Designing a minibinder against a Methylophaga response regulator

A tyrosine stood at the heart of this site, in a target helix that also offered a phenylalanine and a leucine, flanked by glutamate and arginine. The target was a response regulator transcription factor from an unclassified Methylophaga, possibly a single domain of it. All structures and outcomes here were computed, not measured.

Target: MINVCLVGSDIKKELALLQSQHNITTNALYDSSFEILLEAIAKSKPDVLVISDRTDELSADELCFYVNLRSPHTKTIIITDKPATYEQLKLSAFTCRGFVAYEQRHAIVRAVRVVHDGEAWIPRKLVTDVLDHLAKEEKRQNLIKS

Starting binder, 92 residues: NEEKRVAKELASVVKQIASSEAFRKLFKTKKGRSRFAYFLASLMEDNGASSISEMIEIIEELIEEIKSKKNEVGEELVEILEEILALLKEAQ

Folding the sequences together gives this model.
Amino acid sequence: MINVCLVGSDIKKELALLQSQHNITTNALYDSSFEILLEAIAKSKPDVLVISDRTDELSADELCFYVNLRSPHTKTIIITDKPATYEQLKLSAFTCRGFVAYEQRHAIVRAVRVVHDGEAWIPRKLVTDVLDHLAKEEKRQNLIKS
Amino acid sequence: NEEKRVAKELASVVKQIASSEAFRKLFKTKKGRSRFAYFLASLMEDNGASSISEMIEIIEELIEEIKSKKNEVGEELVEILEEILALLKEAQ
């Protein structure tokens, strides 16, 4: 059983797709202040949080930051047309594990299952950015040890 | 224990703010700083009113430590922390 929370103004397609799955429970939070959303997420501690980042009224990056602090086991997927960045992953302490473009929103069920299984749903270029940062850190650590 | 856990969380957040422009951007506005103060107050409510006073002391000590380093990034961080501190004191 996967508990999924959905937030944002344009999530009805994702909600319908996820509700069709008998091993997935959904809770959609609409028209609430940031503080009310965060408290609800912190209390329910969903397995996966899906954030629609279509309007300027809800900052997905800011929500991910606080969700990591209040519910660190929750994995986050952002539906967005903005480029996915290493800094966004870092902001959530890497509990943000997925980025889905709106043109690819039909894939939300698979993305939720993949992320719940401990994997990531992120662009290959972003994977490379993460690997590059890790390689630089490993090189620095090896120079200290040698 | 709750004091040590809270201190760990705060130290982690301060490190993130210092290391990332994205984090610093969150706290450049009064709204962002107010959200963080509210978050800290909410975190402490389950641990009693004395936890807010203890958080204030931790932040004050951290500000003094950062000031001792006297660098430009530290000055910006001190300004952010002092504003958050003022908001926490209002929440008592």

In the starting model, binder Val13, Phe23, Leu26 and Phe27 gathered around target Phe65. The binder's third helix laid Phe36 and Phe39 against target Tyr66 and brought Arg35 to target Glu35 and Glu62. Each variant carried substitutions in the binder and was compared with the best design so far.

Following Gly32 to Asn and Phe39 to Asn, the complex showed severely impaired predicted binding, with no reliable placement of the binder. Gly32 had grazed target Glu62 and Tyr66, while Phe39 had rested against target Tyr66, Leu69 and Arg70. A small amide probably covered that surface poorly, although either substitution could have been responsible.

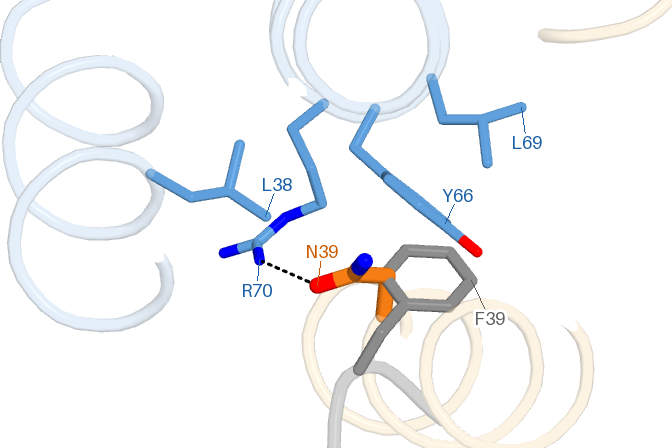
Phe39 to Asn near target Leu38, Tyr66, Leu69 and Arg70, with the old side chain gray, the new one orange and target residues blue. These views use one predicted model apiece and draw its polar contacts as dashes; the text counts only contacts that most of the models share.

The predicted outcome of Arg35 to Gln and Phe36 to His was a large loss, leaving the binder's position uncertain. Glutamine could not reproduce the arginine's salt bridges to target Glu35 and Glu62, and histidine put a smaller, more polar ring where Phe36 had met target Tyr66. Both were plausible costs.

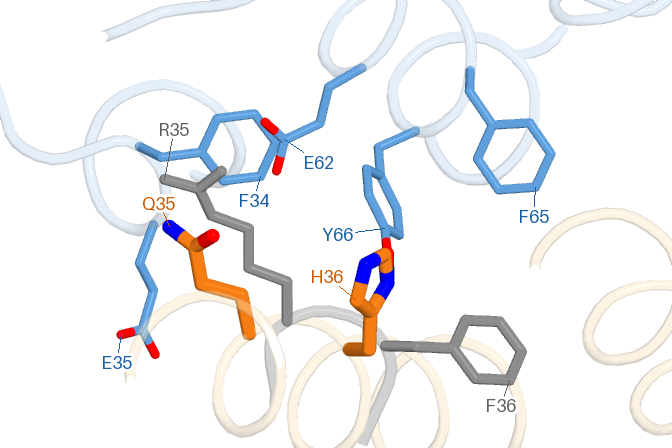
Arg35 to Gln and Phe36 to His, with target Phe34, Glu35, Glu62, Phe65 and Tyr66.

For Phe27 to Lys and Arg35 to Trp, the model expected binding to fall sharply and found no convincing arrangement. The pair put a charge where a ring had touched target Phe65, and a ring where a charge had paired with the target's glutamates, probably mismatching both surfaces.

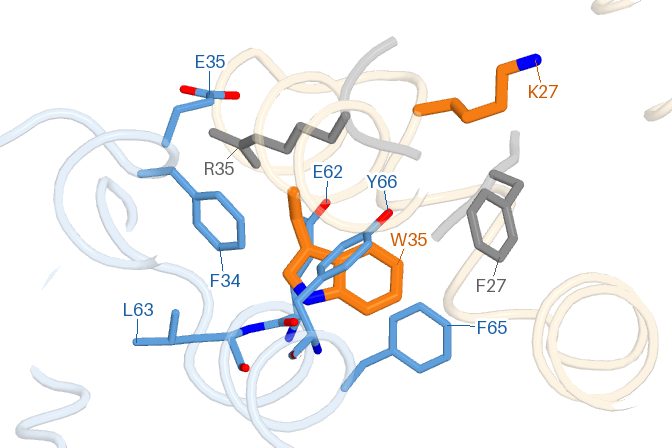
Phe27 to Lys and Arg35 to Trp, laid onto the earlier pose, near target Glu35, Glu62, Phe65 and Tyr66.

Following Ser19 to Gln and Arg35 to Tyr, predicted binding was greatly impaired, again without a dependable complex. Ser19 had only brushed target Lys90. Every neutral replacement for Arg35 had now accompanied a large loss, suggesting that its charge mattered, though none was tested alone.

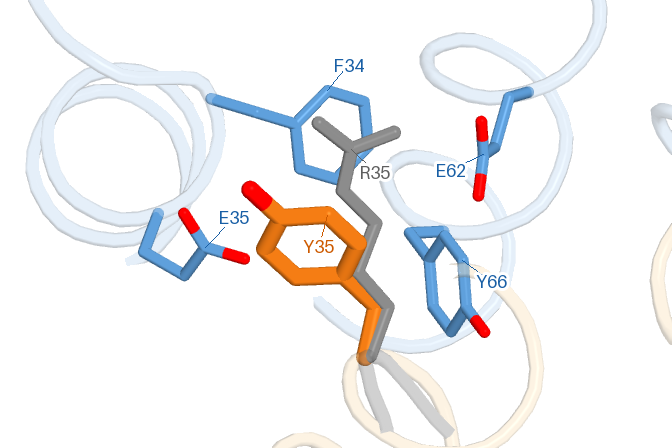
Arg35 to Tyr, laid onto the earlier pose, with target Phe34, Glu35, Glu62 and Tyr66.

The predicted outcome of Gly32 to Thr was essentially no change, and it was not kept. Like glycine, threonine only skimmed target Glu62 and Tyr66. Some contacts around target Phe65 and Lys90 rearranged, but the position evidently had room for a small side chain.

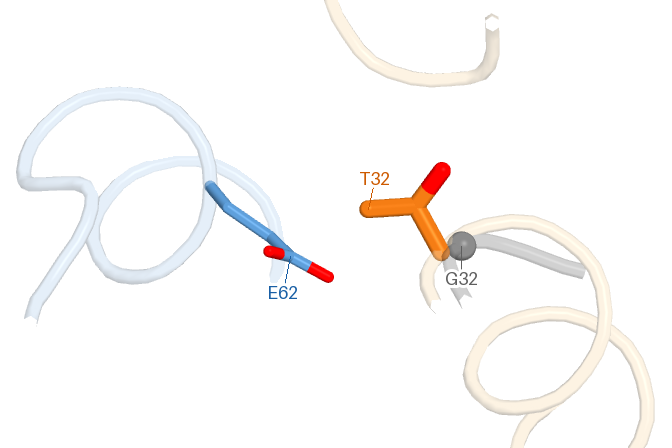
Gly32 to Thr beside target Glu62.

For Gln16 to Glu and Phe39 to Trp, the model expected binding to fall steeply and could not settle the binder. Gln16 had been at the margin of target Phe65. Tryptophan may have been too bulky for the place Phe39 held among target Tyr66, Leu69 and Arg70, but the added negative charge could also have contributed.

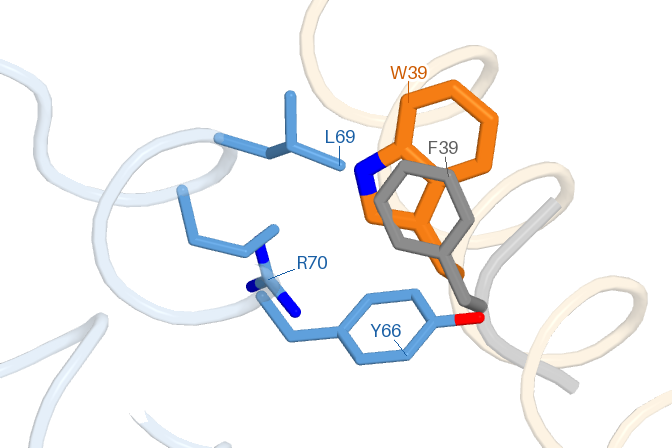
Phe39 to Trp, with target Tyr66, Leu69 and Arg70.

Following Gln16 to Trp and Phe36 to Trp, the complex showed much poorer predicted binding and no trustworthy geometry. Phe36 had lain against target Tyr66 and hydrogen-bonded to it through the binder backbone. A larger ring there, or at position 16 near target Phe65, may have prevented that close approach.

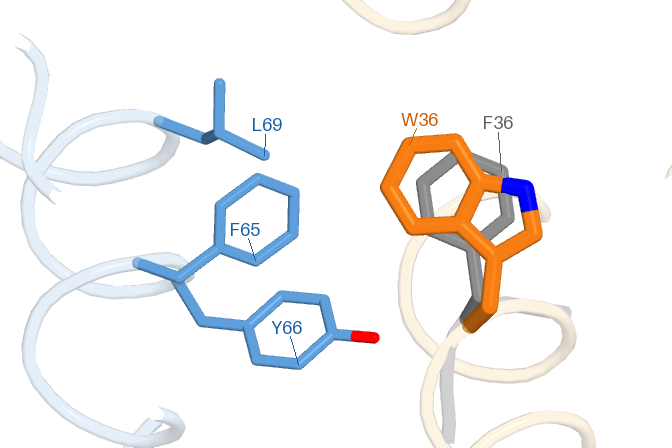
Phe36 to Trp, with target Phe65, Tyr66 and Leu69.

The predicted outcome of Phe23 to Gln was an improvement, making this variant the best design so far. The phenylalanine had touched target Phe65, Lys90 and Leu91. Glutamine stayed against Phe65 and Leu91 and added hydrogen bonds to the backbone of Lys90 and Leu91, apparently satisfying polar groups that the ring could not. Binder Ile17 also took over from Val13 against target Phe65.

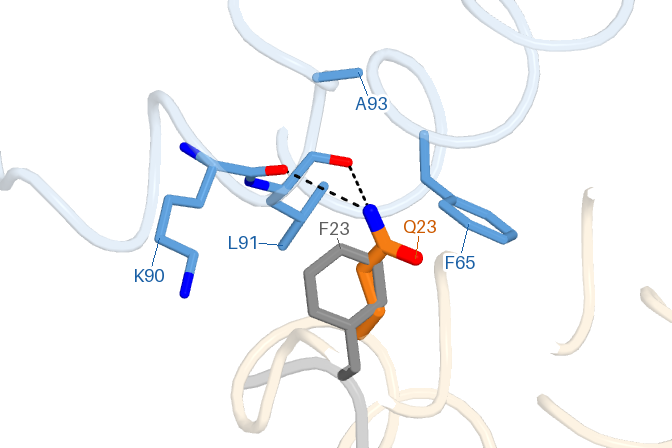
Phe23 to Gln, with target Phe65, Lys90, Leu91 and Ala93.

For Leu43 to Tyr, the model expected binding to fall. The leucine had no consistent target contact, and tyrosine only just reached target Leu69. Meanwhile binder Leu26 and Phe27 came away from target Phe65, suggesting that the larger ring disturbed the fit elsewhere.

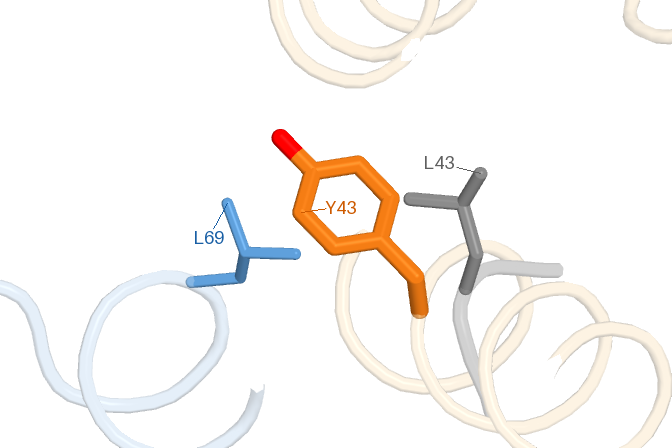
Leu43 to Tyr near target Leu69.

Following Leu40 to Ile and Ser42 to Asp, predicted binding was about unchanged, and neither was retained. Position 40 stayed out of the interface. Aspartate replaced the serine's hydrogen bond to target Glu39 with a salt bridge to target Arg70, but remained close to that glutamate, so attraction and repulsion may have cancelled.

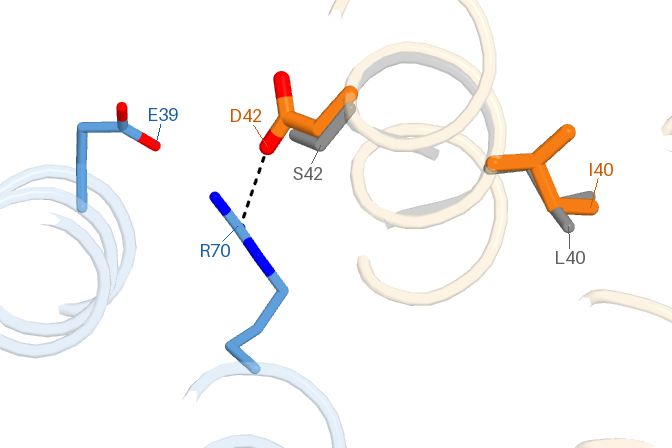
Leu40 to Ile and Ser42 to Asp, with target Glu39 and Arg70.

The predicted outcome of Ile17 to Val and Lys31 to Arg was an improvement, and both were carried forward. Valine preserved the contact with target Phe65. Arginine formed a salt bridge to target Glu62 that lysine had not sustained, and binder Lys25 paired with target Glu87. Better charge pairing was a plausible explanation, though neither substitution was isolated.

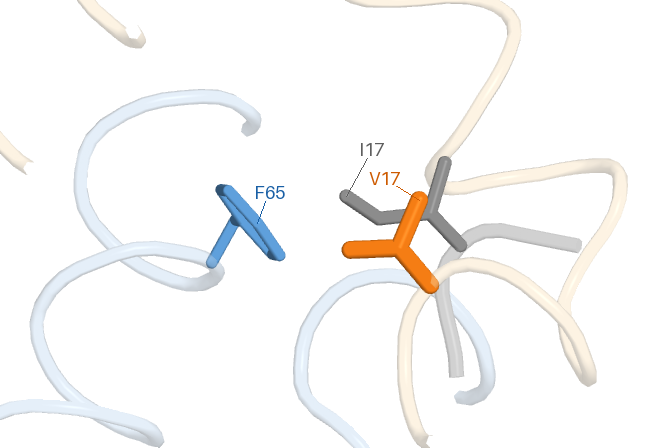
Ile17 to Val beside target Phe65.

For Leu43 to Tyr on this new background, the model expected binding to fall heavily. The ring made only glancing contact with target Leu69 and Arg70. The binder shifted, separating its Gln16 from target Asn68 and its Ala22 from target Glu87 and Leu91. Once more, bulk here seemed to disrupt distant contacts.

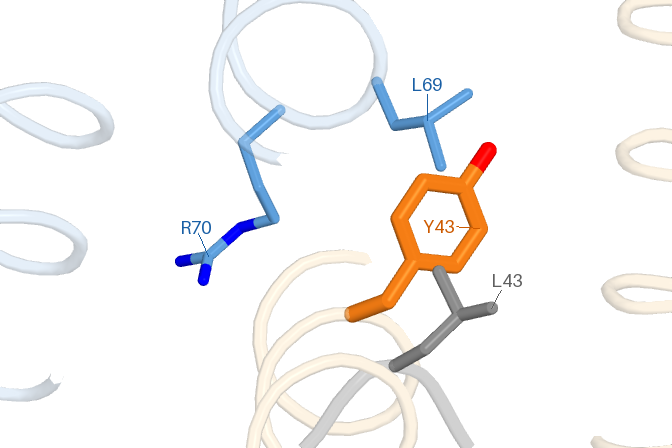
Leu43 to Tyr, with target Leu69 and Arg70.

Following Lys30 to Glu and Tyr38 to Phe, the complex showed impaired predicted binding. Neither residue at position 30 engaged the target. Phe38 kept the tyrosine's contact with target Glu35 and reached target Glu39, but the salt bridges from binder Arg35 to target Glu35 and from binder Lys25 to target Glu87 disappeared.

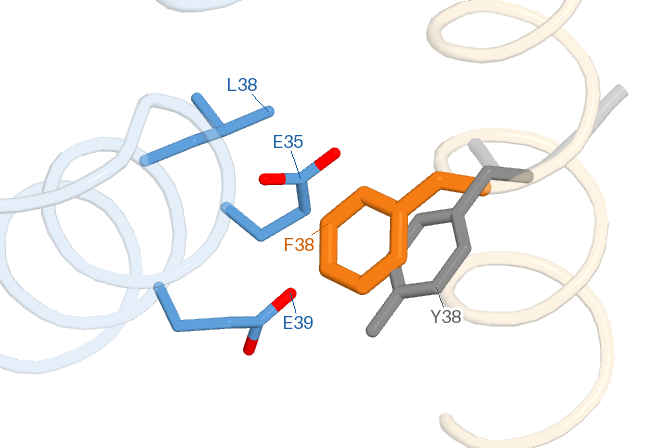
Tyr38 to Phe, with target Glu35, Leu38 and Glu39.

The predicted outcome of Val13 to Ala and Glu75 to Asp was a large loss. Val13 had by now settled against target Leu69, which the shorter alanine scarcely reached, and binder Arg35 lost its bridge to target Glu35. Position 75 made no target contact. Thinner hydrophobic cover was a possible cause, but the contacts did not fully explain so large a drop.

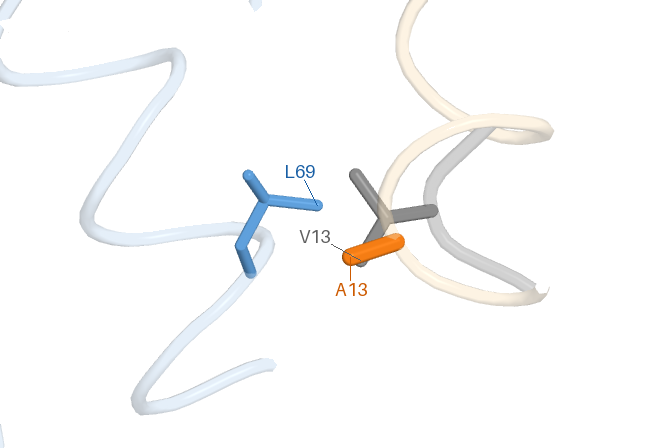
Val13 to Ala beside target Leu69.

For Tyr38 to Phe and Ile66 to Leu, the model expected binding to fall. Binder position 66 remained outside the interface. Phe38 again met target Glu35 and Glu39, and the same salt bridges vanished as in the earlier Phe38 variant. The repetition suggested that tyrosine's hydroxyl suited this acidic patch better than a bare ring.

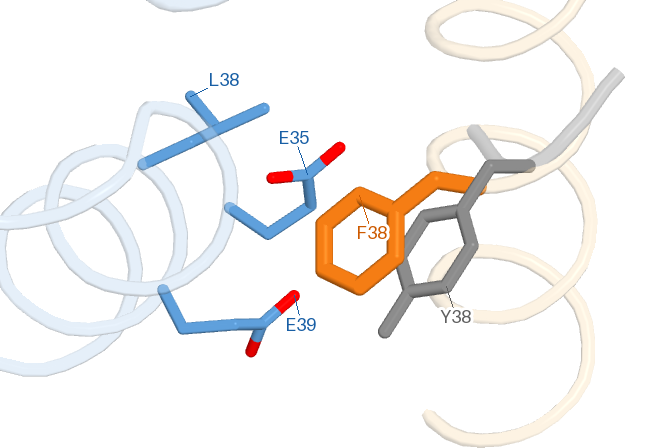
Tyr38 to Phe in the variant with Ile66 to Leu, near target Glu35, Leu38 and Glu39.

Following Leu26 to Arg and Arg31 to Lys, the complex showed improved predicted binding, and this became the best design so far. Leu26 had touched target Glu62, Phe65 and Leu91. Arg26 formed a salt bridge to Glu62 and a hydrogen bond to the Leu91 backbone, while the restored Lys31 let go of Glu62. The binder repositioned, bringing its Ser20 to target Phe65, Glu21 to target Lys90 and Gln23 to target Tyr66, while its Val13 left target Leu69. Position 26 was perhaps the better place from which to reach the glutamate.

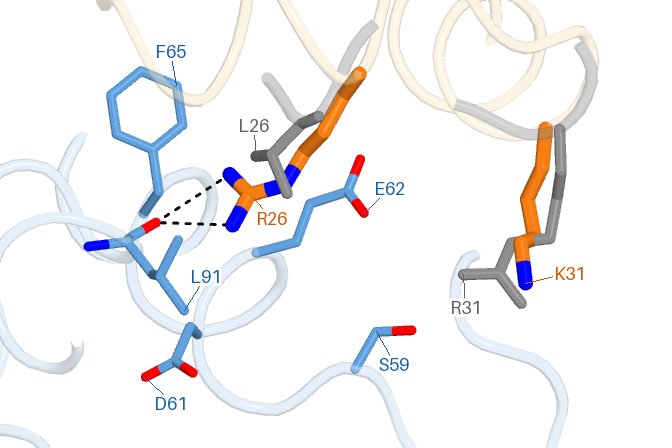
Leu26 to Arg and Arg31 to Lys, with target Ser59, Asp61, Glu62, Phe65 and Leu91.

The predicted outcome of Phe39 to Val and Asp46 to Glu was a large loss. Glutamate preserved the aspartate's salt bridge to target Arg70. Valine still touched target Tyr66 but no longer reached Leu69 or Arg70, making the missing ring the likelier cause.

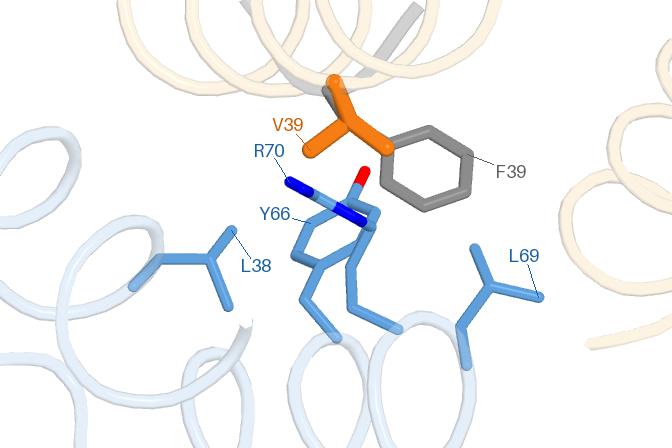
Phe39 to Val, with target Leu38, Tyr66, Leu69 and Arg70.

The best design overall carried Ile17 to Val, Phe23 to Gln and Leu26 to Arg, with position 31 back at lysine. Its modelled interface was confident, and its predicted binding was far better than the starting design's.

Final binder: NEEKRVAKELASVVKQVASSEAQRKRFKTKKGRSRFAYFLASLMEDNGASSISEMIEIIEELIEEIKSKKNEVGEELVEILEEILALLKEAQ

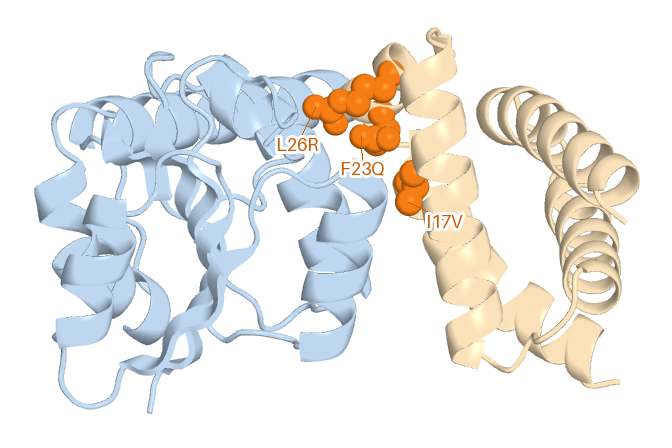
The final complex, with the target pale blue, the binder pale orange and side chains that differ from the start as orange spheres.

The predictions favored a hydrophobic center with well-matched polar edges. Binder Phe39 covered target Tyr66, Leu69 and Arg70, and variants with smaller or larger residues there all fared badly, though each had a second substitution. Val17 supplied compact hydrophobic contact with target Phe65, while position 23 did better with glutamine, which could both lie against the target's rings and form hydrogen bonds. Around this center, the predictions favored binder Arg26 and Arg35 facing target Glu62, Tyr38 beside target Glu35, and acidic residues, Glu21 and Asp46, opposite target Lys90 and Arg70. They argued against tyrosine at binder position 43 and, less directly, against neutralizing Arg35, replacing Phe36, shortening Val13 or removing the hydroxyl of Tyr38.